# Reading a minibinder interface through its substitutions

The starting design is a 77-residue minibinder against a Phage-Barnase-EndoU-ColicinE5/D-RelE like nuclease 3 domain-containing protein. Its first helix lies along a target helix, its second helix and the following loop approach that helix's end, and its long N-terminal loop reaches across the target's strands. All structures and binding outcomes here are computed, with no measurements behind them.

Target sequence: MDNAPLEKMKAVGQYRSIYNELLHINLPCTSIYQSEGLQVHIYKRHPECMQYLSKIPEIISCPDFVGTNSDEPDSIEFVKIYDKNILLAVKLDIDHNYLYVASLFDISQGKIERRLFTGRLKRLLPGALDSL

Starting binder: NYSDSEYSESESSSETDAELQAFYYKLRKLQRLHRQGLLNKRNRRLYRKLKKLAMKHIDNEDEDPKEMLREGKRIMQ

The predicted pose of the binder on its target:
Amino acid sequence: MDNAPLEKMKAVGQYRSIYNELLHINLPCTSIYQSEGLQVHIYKRHPECMQYLSKIPEIISCPDFVGTNSDEPDSIEFVKIYDKNILLAVKLDIDHNYLYVASLFDISQGKIERRLFTGRLKRLLPGALDSL
Amino acid sequence: NYSDSEYSESESSSETDAELQAFYYKLRKLQRLHRQGLLNKRNRRLYRKLKKLAMKHIDNEDEDPKEMLREGKRIMQ
């Protein structure tokens, strides 16, 4: 197998089966990767969020919410509340079968409340991820 | 085609975000009570009106929410 894309990427977290159960999706329970190009992408699109790039492992390991986006099949959104509410988008590369960070940006509290109402976003049970 | 590997992102801020937050917070509270069978007749009617309003706008997150919020205030008095 040619692993060239993964050789230029850094593992930043682990996808857990609990997210599949909660969201009723079927993403592979594997590592989540971050490419070298992510910093440039975020700087161009969301420069105010650059300080949160170092938080990516924490957002994956201890999110406040997880959700989906109907416009992005085979993706998951991790949301963590800091001074800003940060959304980390993770997608499956179907051709190479790995999960990668596609974007990171802030989301307003109003949108969080809206998505909780529609069920697009789900709150994690307190302490569910800390138990092990 | 798929050359657009950019993620579909929503706009990050709104001048009306506090009102948007309040609207959906109220609606979610009513929804929770509705699922528990705890709404009286007036609040069941209120919930159905606000839910219908919200569902009209559900697929248009990029849409300016001011019209929805104005109608929501009218419904809630």

The target helix runs from Gln109 to Thr118 and offers a mixed surface: tiny Gly110, acidic Glu113, aromatic Phe117, and basic Lys111, Arg114 and Arg115, with Arg120 just beyond. Each round substitutes binder residues in the baseline, meaning the best design so far.

## Round 1: Tyr24 to Phe, Arg28 to Ser, Gln31 to Arg

All three original residues sit in helix 1 and touch target Phe117. Tyr24 also meets target Glu113 and Arg114, while Arg28 pairs with Glu113 but lies near the target's positive Arg123.

Predicted binding is stronger, and this becomes the baseline. Phe24 keeps the ring contacts, Ser28 gives up both the salt bridge and the possible repulsion, and Arg31 adds a hydrogen bond to the Phe117 backbone. Any of these could contribute.

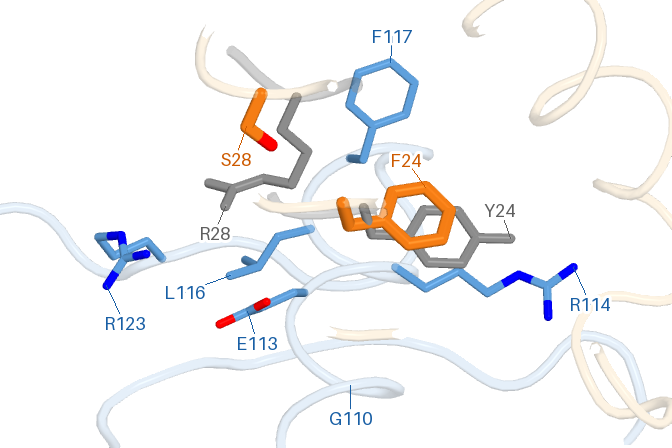
Tyr24 to Phe and Arg28 to Ser near target Glu113, Phe117 and Arg123, with old side chains gray, new ones orange and target residues blue. These views use one predicted model apiece and draw its polar contacts as dashes; the text follows the consensus of the predictions, so the two can differ.

## Round 2: Ser12 to Leu, Arg31 to Lys

Ser12, in the N-terminal loop, only grazes target Ser108 and Lys111. Arg31 bonds to the target's Phe117 backbone.

The pair is predicted to be helpful and is carried forward. Leu12 rests against Lys111, while Lys31 touches Phe117 without the bond. The binder shifts, bringing its Tyr2 to target Ala102 and its Asp4 to target Arg45. These loop contacts may outweigh the lost bond.

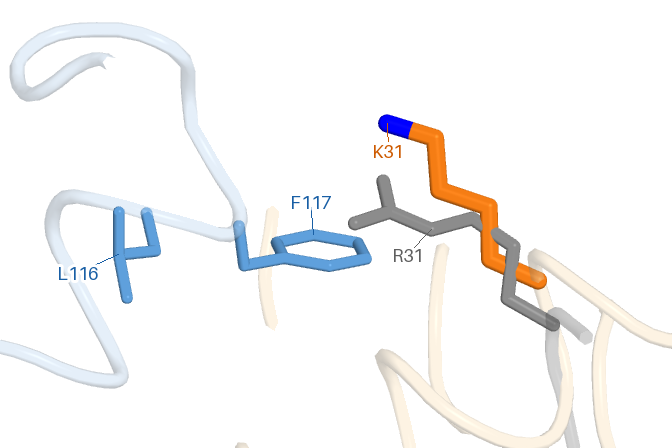
Arg31 to Lys beside target Leu116 and Phe117.

## Round 3: Lys31 to Arg, Glu67 to Pro

Lys31 lies against target Phe117, whereas Glu67, in helix 3, has no lasting target contact.

This variant is superior by the score and becomes the baseline. Arg31 recovers its backbone hydrogen bond, and binder Glu61 gains a salt bridge to target Arg114. Arginine's longer reach plausibly helps, although Pro67, which stays off the interface, could act indirectly.

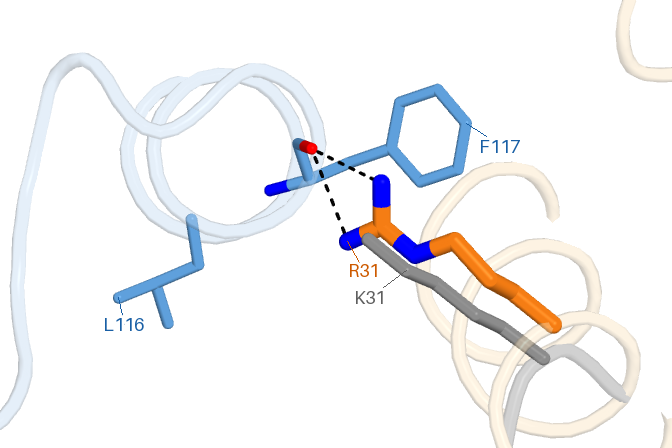
Lys31 to Arg beside target Leu116 and Phe117.

## Round 4: Arg31 to Thr, Glu61 to Asp

Arg31 holds target Phe117. Glu61, in the loop after helix 2, forms salt bridges with target Arg114, Arg115 and Arg120.

Predicted binding is much weaker, so the baseline stays. Thr31 loses contact, and Asp61 keeps a salt bridge only to Arg120. Both side chains are probably too short for their partners.

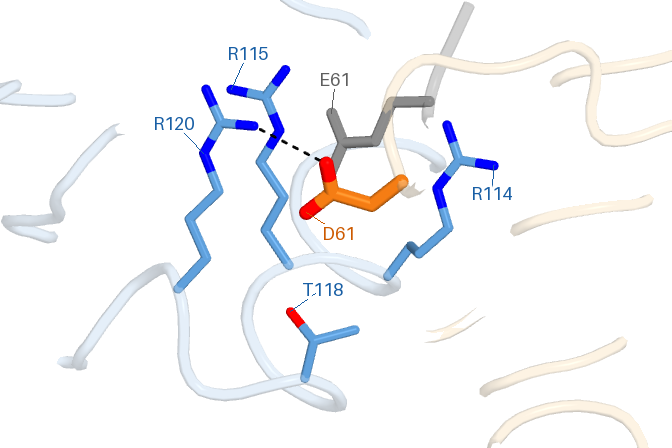
Glu61 to Asp among target Arg114, Arg115 and Arg120.

## Round 5: Leu20 to Ser, Gln21 to Glu, Phe24 to Tyr

Along helix 1, Leu20 covers target Gly110, Gln21 meets target Gln109, and Phe24 nestles among target Glu113, Arg114 and Phe117.

The result is inferior by the score and is dropped. In a shifted pose, Tyr24 adds a hydrogen bond to Arg114, but Ser20 scarcely reaches Gly110 and Glu21 sits near Glu113. Lost packing and charge repulsion are likely costs.

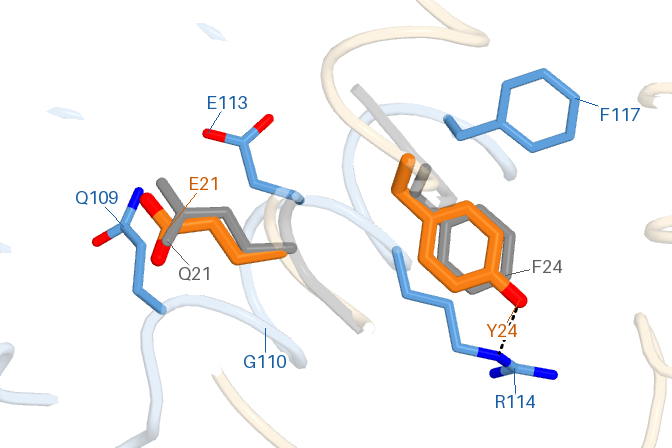
Phe24 to Tyr and Gln21 to Glu near target Gln109, Glu113 and Arg114.

## Round 6: Tyr7 to Trp, Phe24 to Val

Loop residue Tyr7 touches Phe105 on a target strand, while Phe24 spans target Glu113, Arg114 and Phe117.

The combination is predicted to be very harmful and is discarded. The binder moves, and Trp7 spreads over the strands and bonds to target Glu77, but Val24 misses Phe117. A broader loop contact apparently does not replace the ring at position 24.

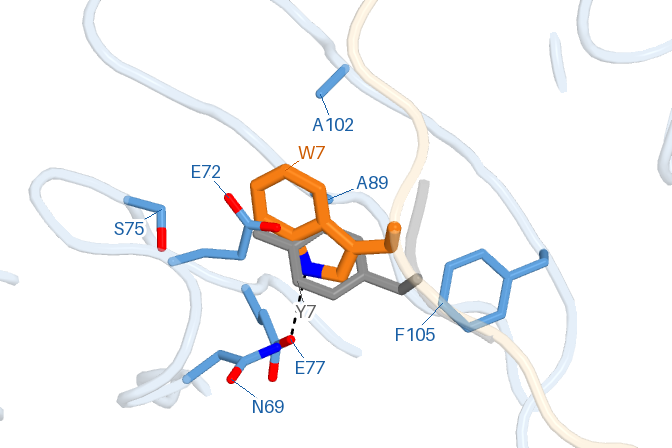
Tyr7 to Trp near target Glu72, Glu77, Ala102 and Phe105.

## Round 7: Phe24 to Ser, Pro65 to Val

Phe24 lies against the target helix, while Pro65, in helix 3, makes no regular target contact.

By the model, this design is far less likely to bind, and the baseline stands. The pose shifts, and Ser24 touches only target Arg114. Lost nonpolar surface is a likely cause, though removing the proline might also affect the fold.

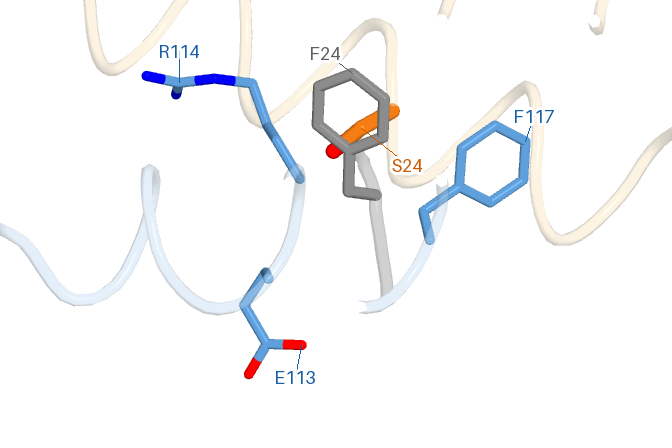
Phe24 to Ser against target Glu113, Arg114 and Phe117.

## Round 8: Asn1 to Val, Phe24 to Lys

Asn1, at the binder's tip, touches target Tyr100. Phe24's neighbors include target Arg114 and Phe117.

The variant is far inferior by the score and is set aside. It cannot be placed reliably, so its contacts are unknown. Swapping a ring for a positive charge beside Arg114 is a reasonable suspect.

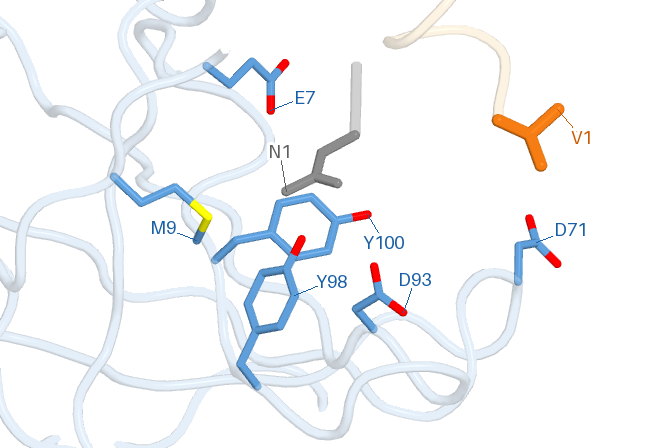
Asn1 to Val, overlaid on the earlier pose, near target Asp93, Tyr98 and Tyr100.

## Round 9: Glu9 to Asp, Ile58 to Thr

Loop residue Glu9 pairs with target Lys111, and Ile58 in helix 2 contacts target Phe117 and Thr118.

Predicted binding weakens sharply, and neither substitution is kept. Asp9 retains the salt bridge and adds a bond to the target's Ser108 backbone, but Thr58 loses Phe117, and binder Asn1 and Tyr2 lose contacts too. Poorer cover of Phe117, a disturbed loop, or both could be responsible.

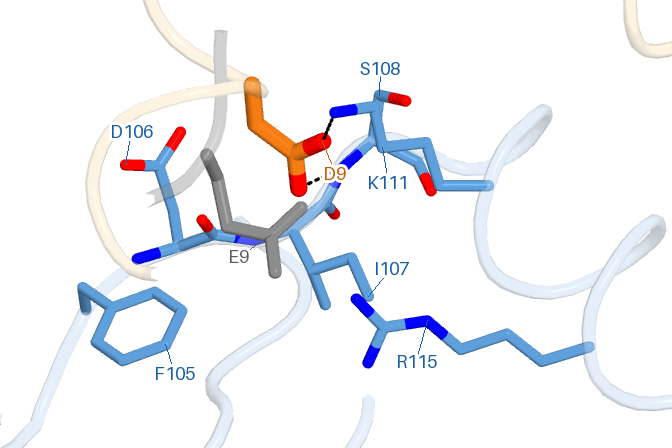
Glu9 to Asp near target Ile107, Ser108 and Lys111.

## Round 10: Phe24 to Leu, Glu61 to Leu

Both original residues touch target Arg114, and Glu61 also pairs with target Arg115 and Arg120.

The model finds binding much less likely, leaving the baseline unchanged. No dependable placement emerges. Leucine cannot form salt bridges or match a flat ring, so both sites may suffer.

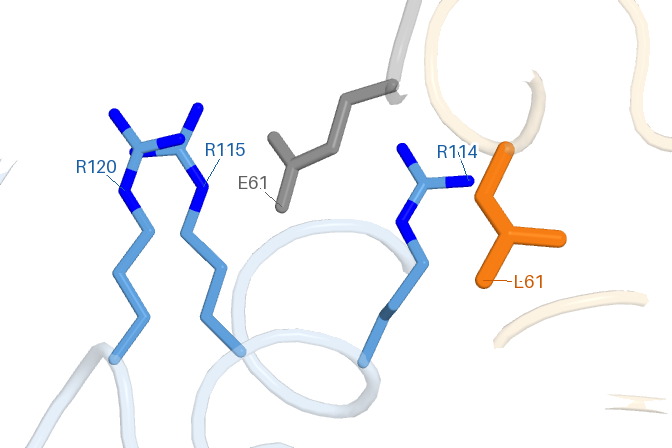
Glu61 to Leu, overlaid on the earlier pose, among target Arg114, Arg115 and Arg120.

## Round 11: Asn1 to Pro, Arg31 to Tyr

Asn1 rests on target Tyr100, and Arg31 both touches and bonds to target Phe117.

These substitutions are predicted to be strongly harmful together and are dropped. Pro1 keeps Tyr100 and adds a backbone hydrogen bond, but Tyr31 finds no stable partner. A rigid ring presumably cannot follow arginine's flexible path to Phe117.

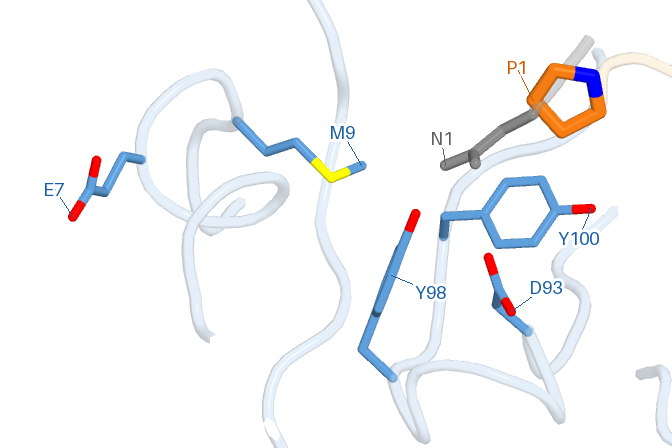
Asn1 to Pro near target Asp93, Tyr98 and Tyr100.

## Round 12: Asp17 to Pro, Leu20 to Met, Tyr25 to Ser

In helix 1, Asp17 hydrogen-bonds to target Ser108 and the Gly110 backbone, Leu20 covers Gly110, and Tyr25 touches target Glu113.

Predicted binding is far weaker, so the baseline remains. The new pose is uncertain. Proline cannot make aspartate's side-chain bonds, which may matter, but the other substitutions could share the blame.

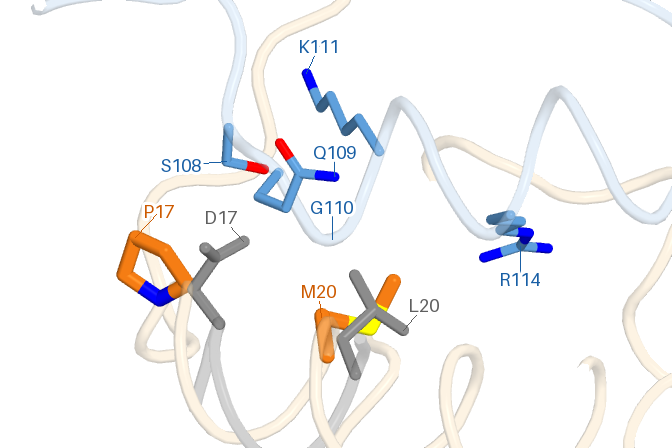
Asp17 to Pro and Leu20 to Met near target Ser108, Gly110 and Lys111.

## Round 13: Leu20 to Glu, Phe24 to Arg

Leu20 and Phe24 form a nonpolar strip running from target Gly110 to Phe117.

The charged version is greatly inferior by the score and is rejected. There is no trustworthy pose to inspect. Burying charges is generally costly, and Arg24 could also repel target Arg114.

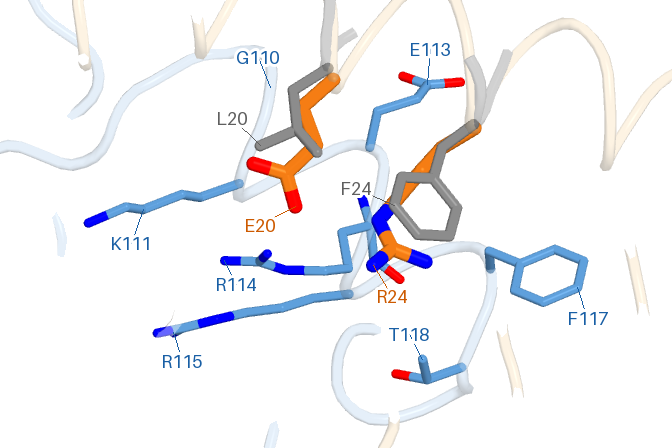
Phe24 to Arg and Leu20 to Glu, overlaid on the earlier pose, near target Gly110, Arg114 and Phe117.

## Round 14: Asp17 to Asn, Arg31 to His

Asp17 bonds to target Ser108 and Gly110, and Arg31 to Phe117 at the target helix's other end.

This design is much less likely to bind, by the model, and is not retained. Its placement is unresolved. Neutral asparagine may suit the partly positive start of a helix less well, while histidine may fall short of Phe117.

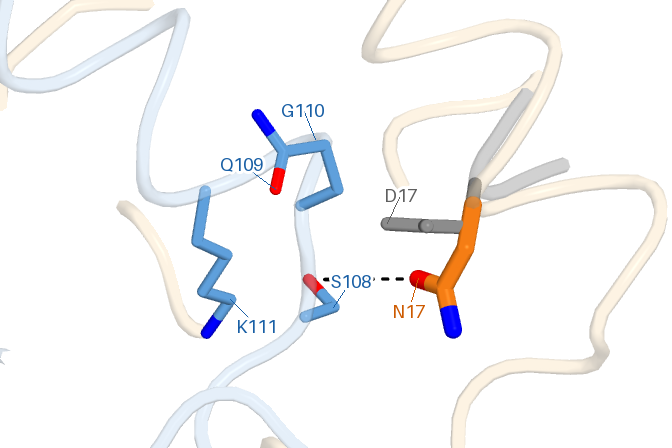
Asp17 to Asn beside target Ser108, Gln109 and Gly110.

## Round 15: Glu6 to Lys, Tyr7 to Phe, Phe24 to Tyr

Loop residue Glu6 bonds to target His41 and His46 and pairs with target Arg45. Tyr7 touches target Phe105, and Phe24 the target helix.

The set is predicted to be harmful and is left behind. Phe7 gains strand contacts and Tyr24 preserves the ring's, but Lys6 leaves glutamate's partners. Reversing the charge near Arg45 is a plausible explanation.

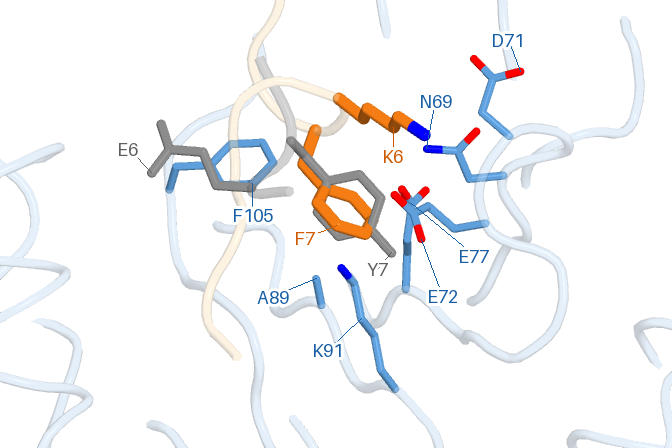
Tyr7 to Phe and Glu6 to Lys near target Asn69, Glu72 and Phe105.

## Round 16: Glu11 to Met, Asp17 to Glu, Phe24 to Asp

Loop residue Glu11 has no consistent partner. Asp17 bonds to target Ser108 and Gly110, and Phe24 reaches target Glu113, Arg114 and Phe117.

Predicted binding is much weaker, and the baseline holds. The binder docks differently, with Met11 brushing target Arg45 and Glu17 brushing target Lys111. Asp24 pairs with Arg114, which seemingly cannot repay the lost ring contacts and hydrogen bonds.

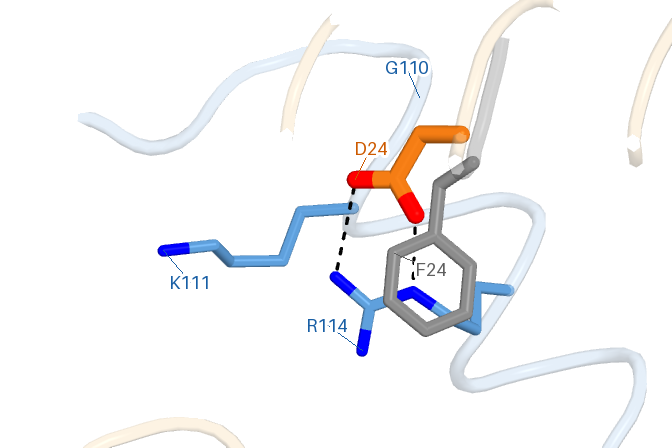
Phe24 to Asp, with the old binder overlaid on the new pose, near target Gly110, Lys111 and Arg114.

## Round 17: Tyr25 to Arg, Glu61 to Gln

Tyr25 leans on target Glu113, while Glu61 engages the target's arginine cluster.

The pair is inferior by the score and is not adopted. Arg25 gains a salt bridge to Glu113, but Gln61 makes only a backbone hydrogen bond to target Arg114. Since glutamine is about glutamate's size, this suggests that charge matters at position 61.

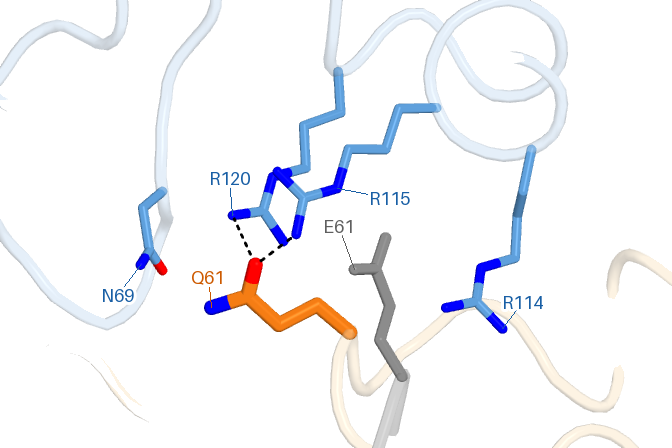
Glu61 to Gln among target Arg114, Arg115 and Arg120.

## Round 18: Asp17 to Asn, Ser28 to Tyr

Asp17 caps the start of the target helix, and Ser28 lightly brushes target Phe117.

Together these are predicted to be very harmful, and neither is kept. The model settles on no reliable pose. Asn17 again accompanies a large loss, hinting that aspartate's charge matters, though bulky Tyr28 might also crowd Phe117.

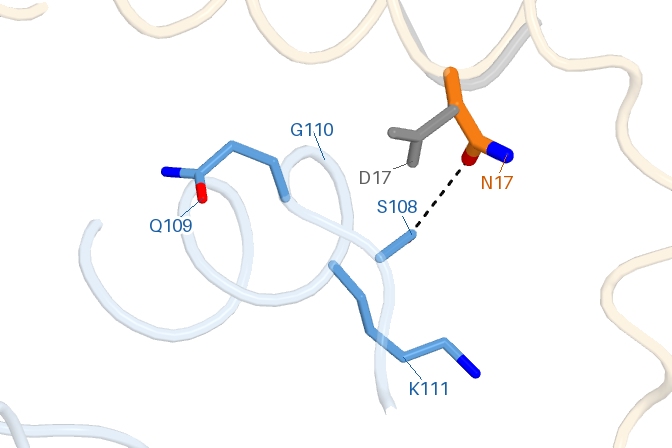
Asp17 to Asn near target Ser108, Gly110 and Lys111.

## The best design and what the predictions favor

The round 3 design is the best overall, with a confidently modelled interface and far stronger predicted binding than the start. It carries Ser12 to Leu, Tyr24 to Phe, Arg28 to Ser, Gln31 to Arg and Glu67 to Pro.

Final binder: NYSDSEYSESELSSETDAELQAFFYKLSKLRRLHRQGLLNKRNRRLYRKLKKLAMKHIDNEDEDPKPMLREGKRIMQ

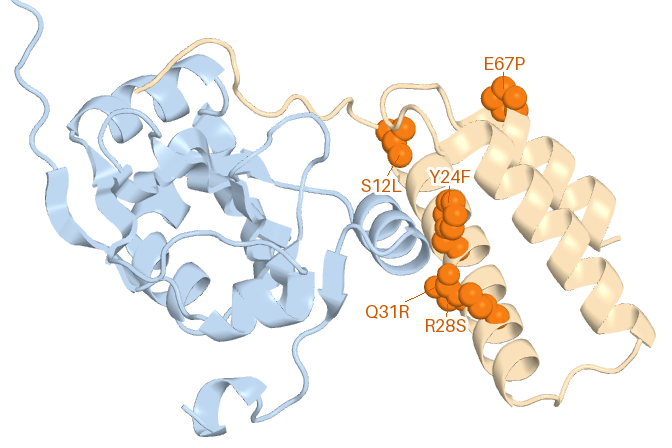
The final complex, with the target pale blue, the binder pale orange and side chains that differ from the start as orange spheres.

Every round combines substitutions, so individual preferences are inferences. The predictions favor a nonpolar center on the target helix: binder Leu20 over Gly110, and binder Phe24, Leu27 and Ile58 around Phe117. Position 31 suits a long, flexible, basic side chain, with arginine also bonding to the target backbone.

Around that center, they favor acidic residues of suitable length. Binder Asp17 caps the target helix, Glu61 reaches target Arg114, Arg115 and Arg120, and the binder loop's Asp4, Glu6 and Glu9 pair with target Arg45 or Lys111.

They disfavor nonaromatic residues at binder position 24, polar ones at 20 or 58, replacing Asp17, reversing Glu6's charge, and shortening or neutralizing Glu61. In these models, extra contacts elsewhere do not make up for such losses.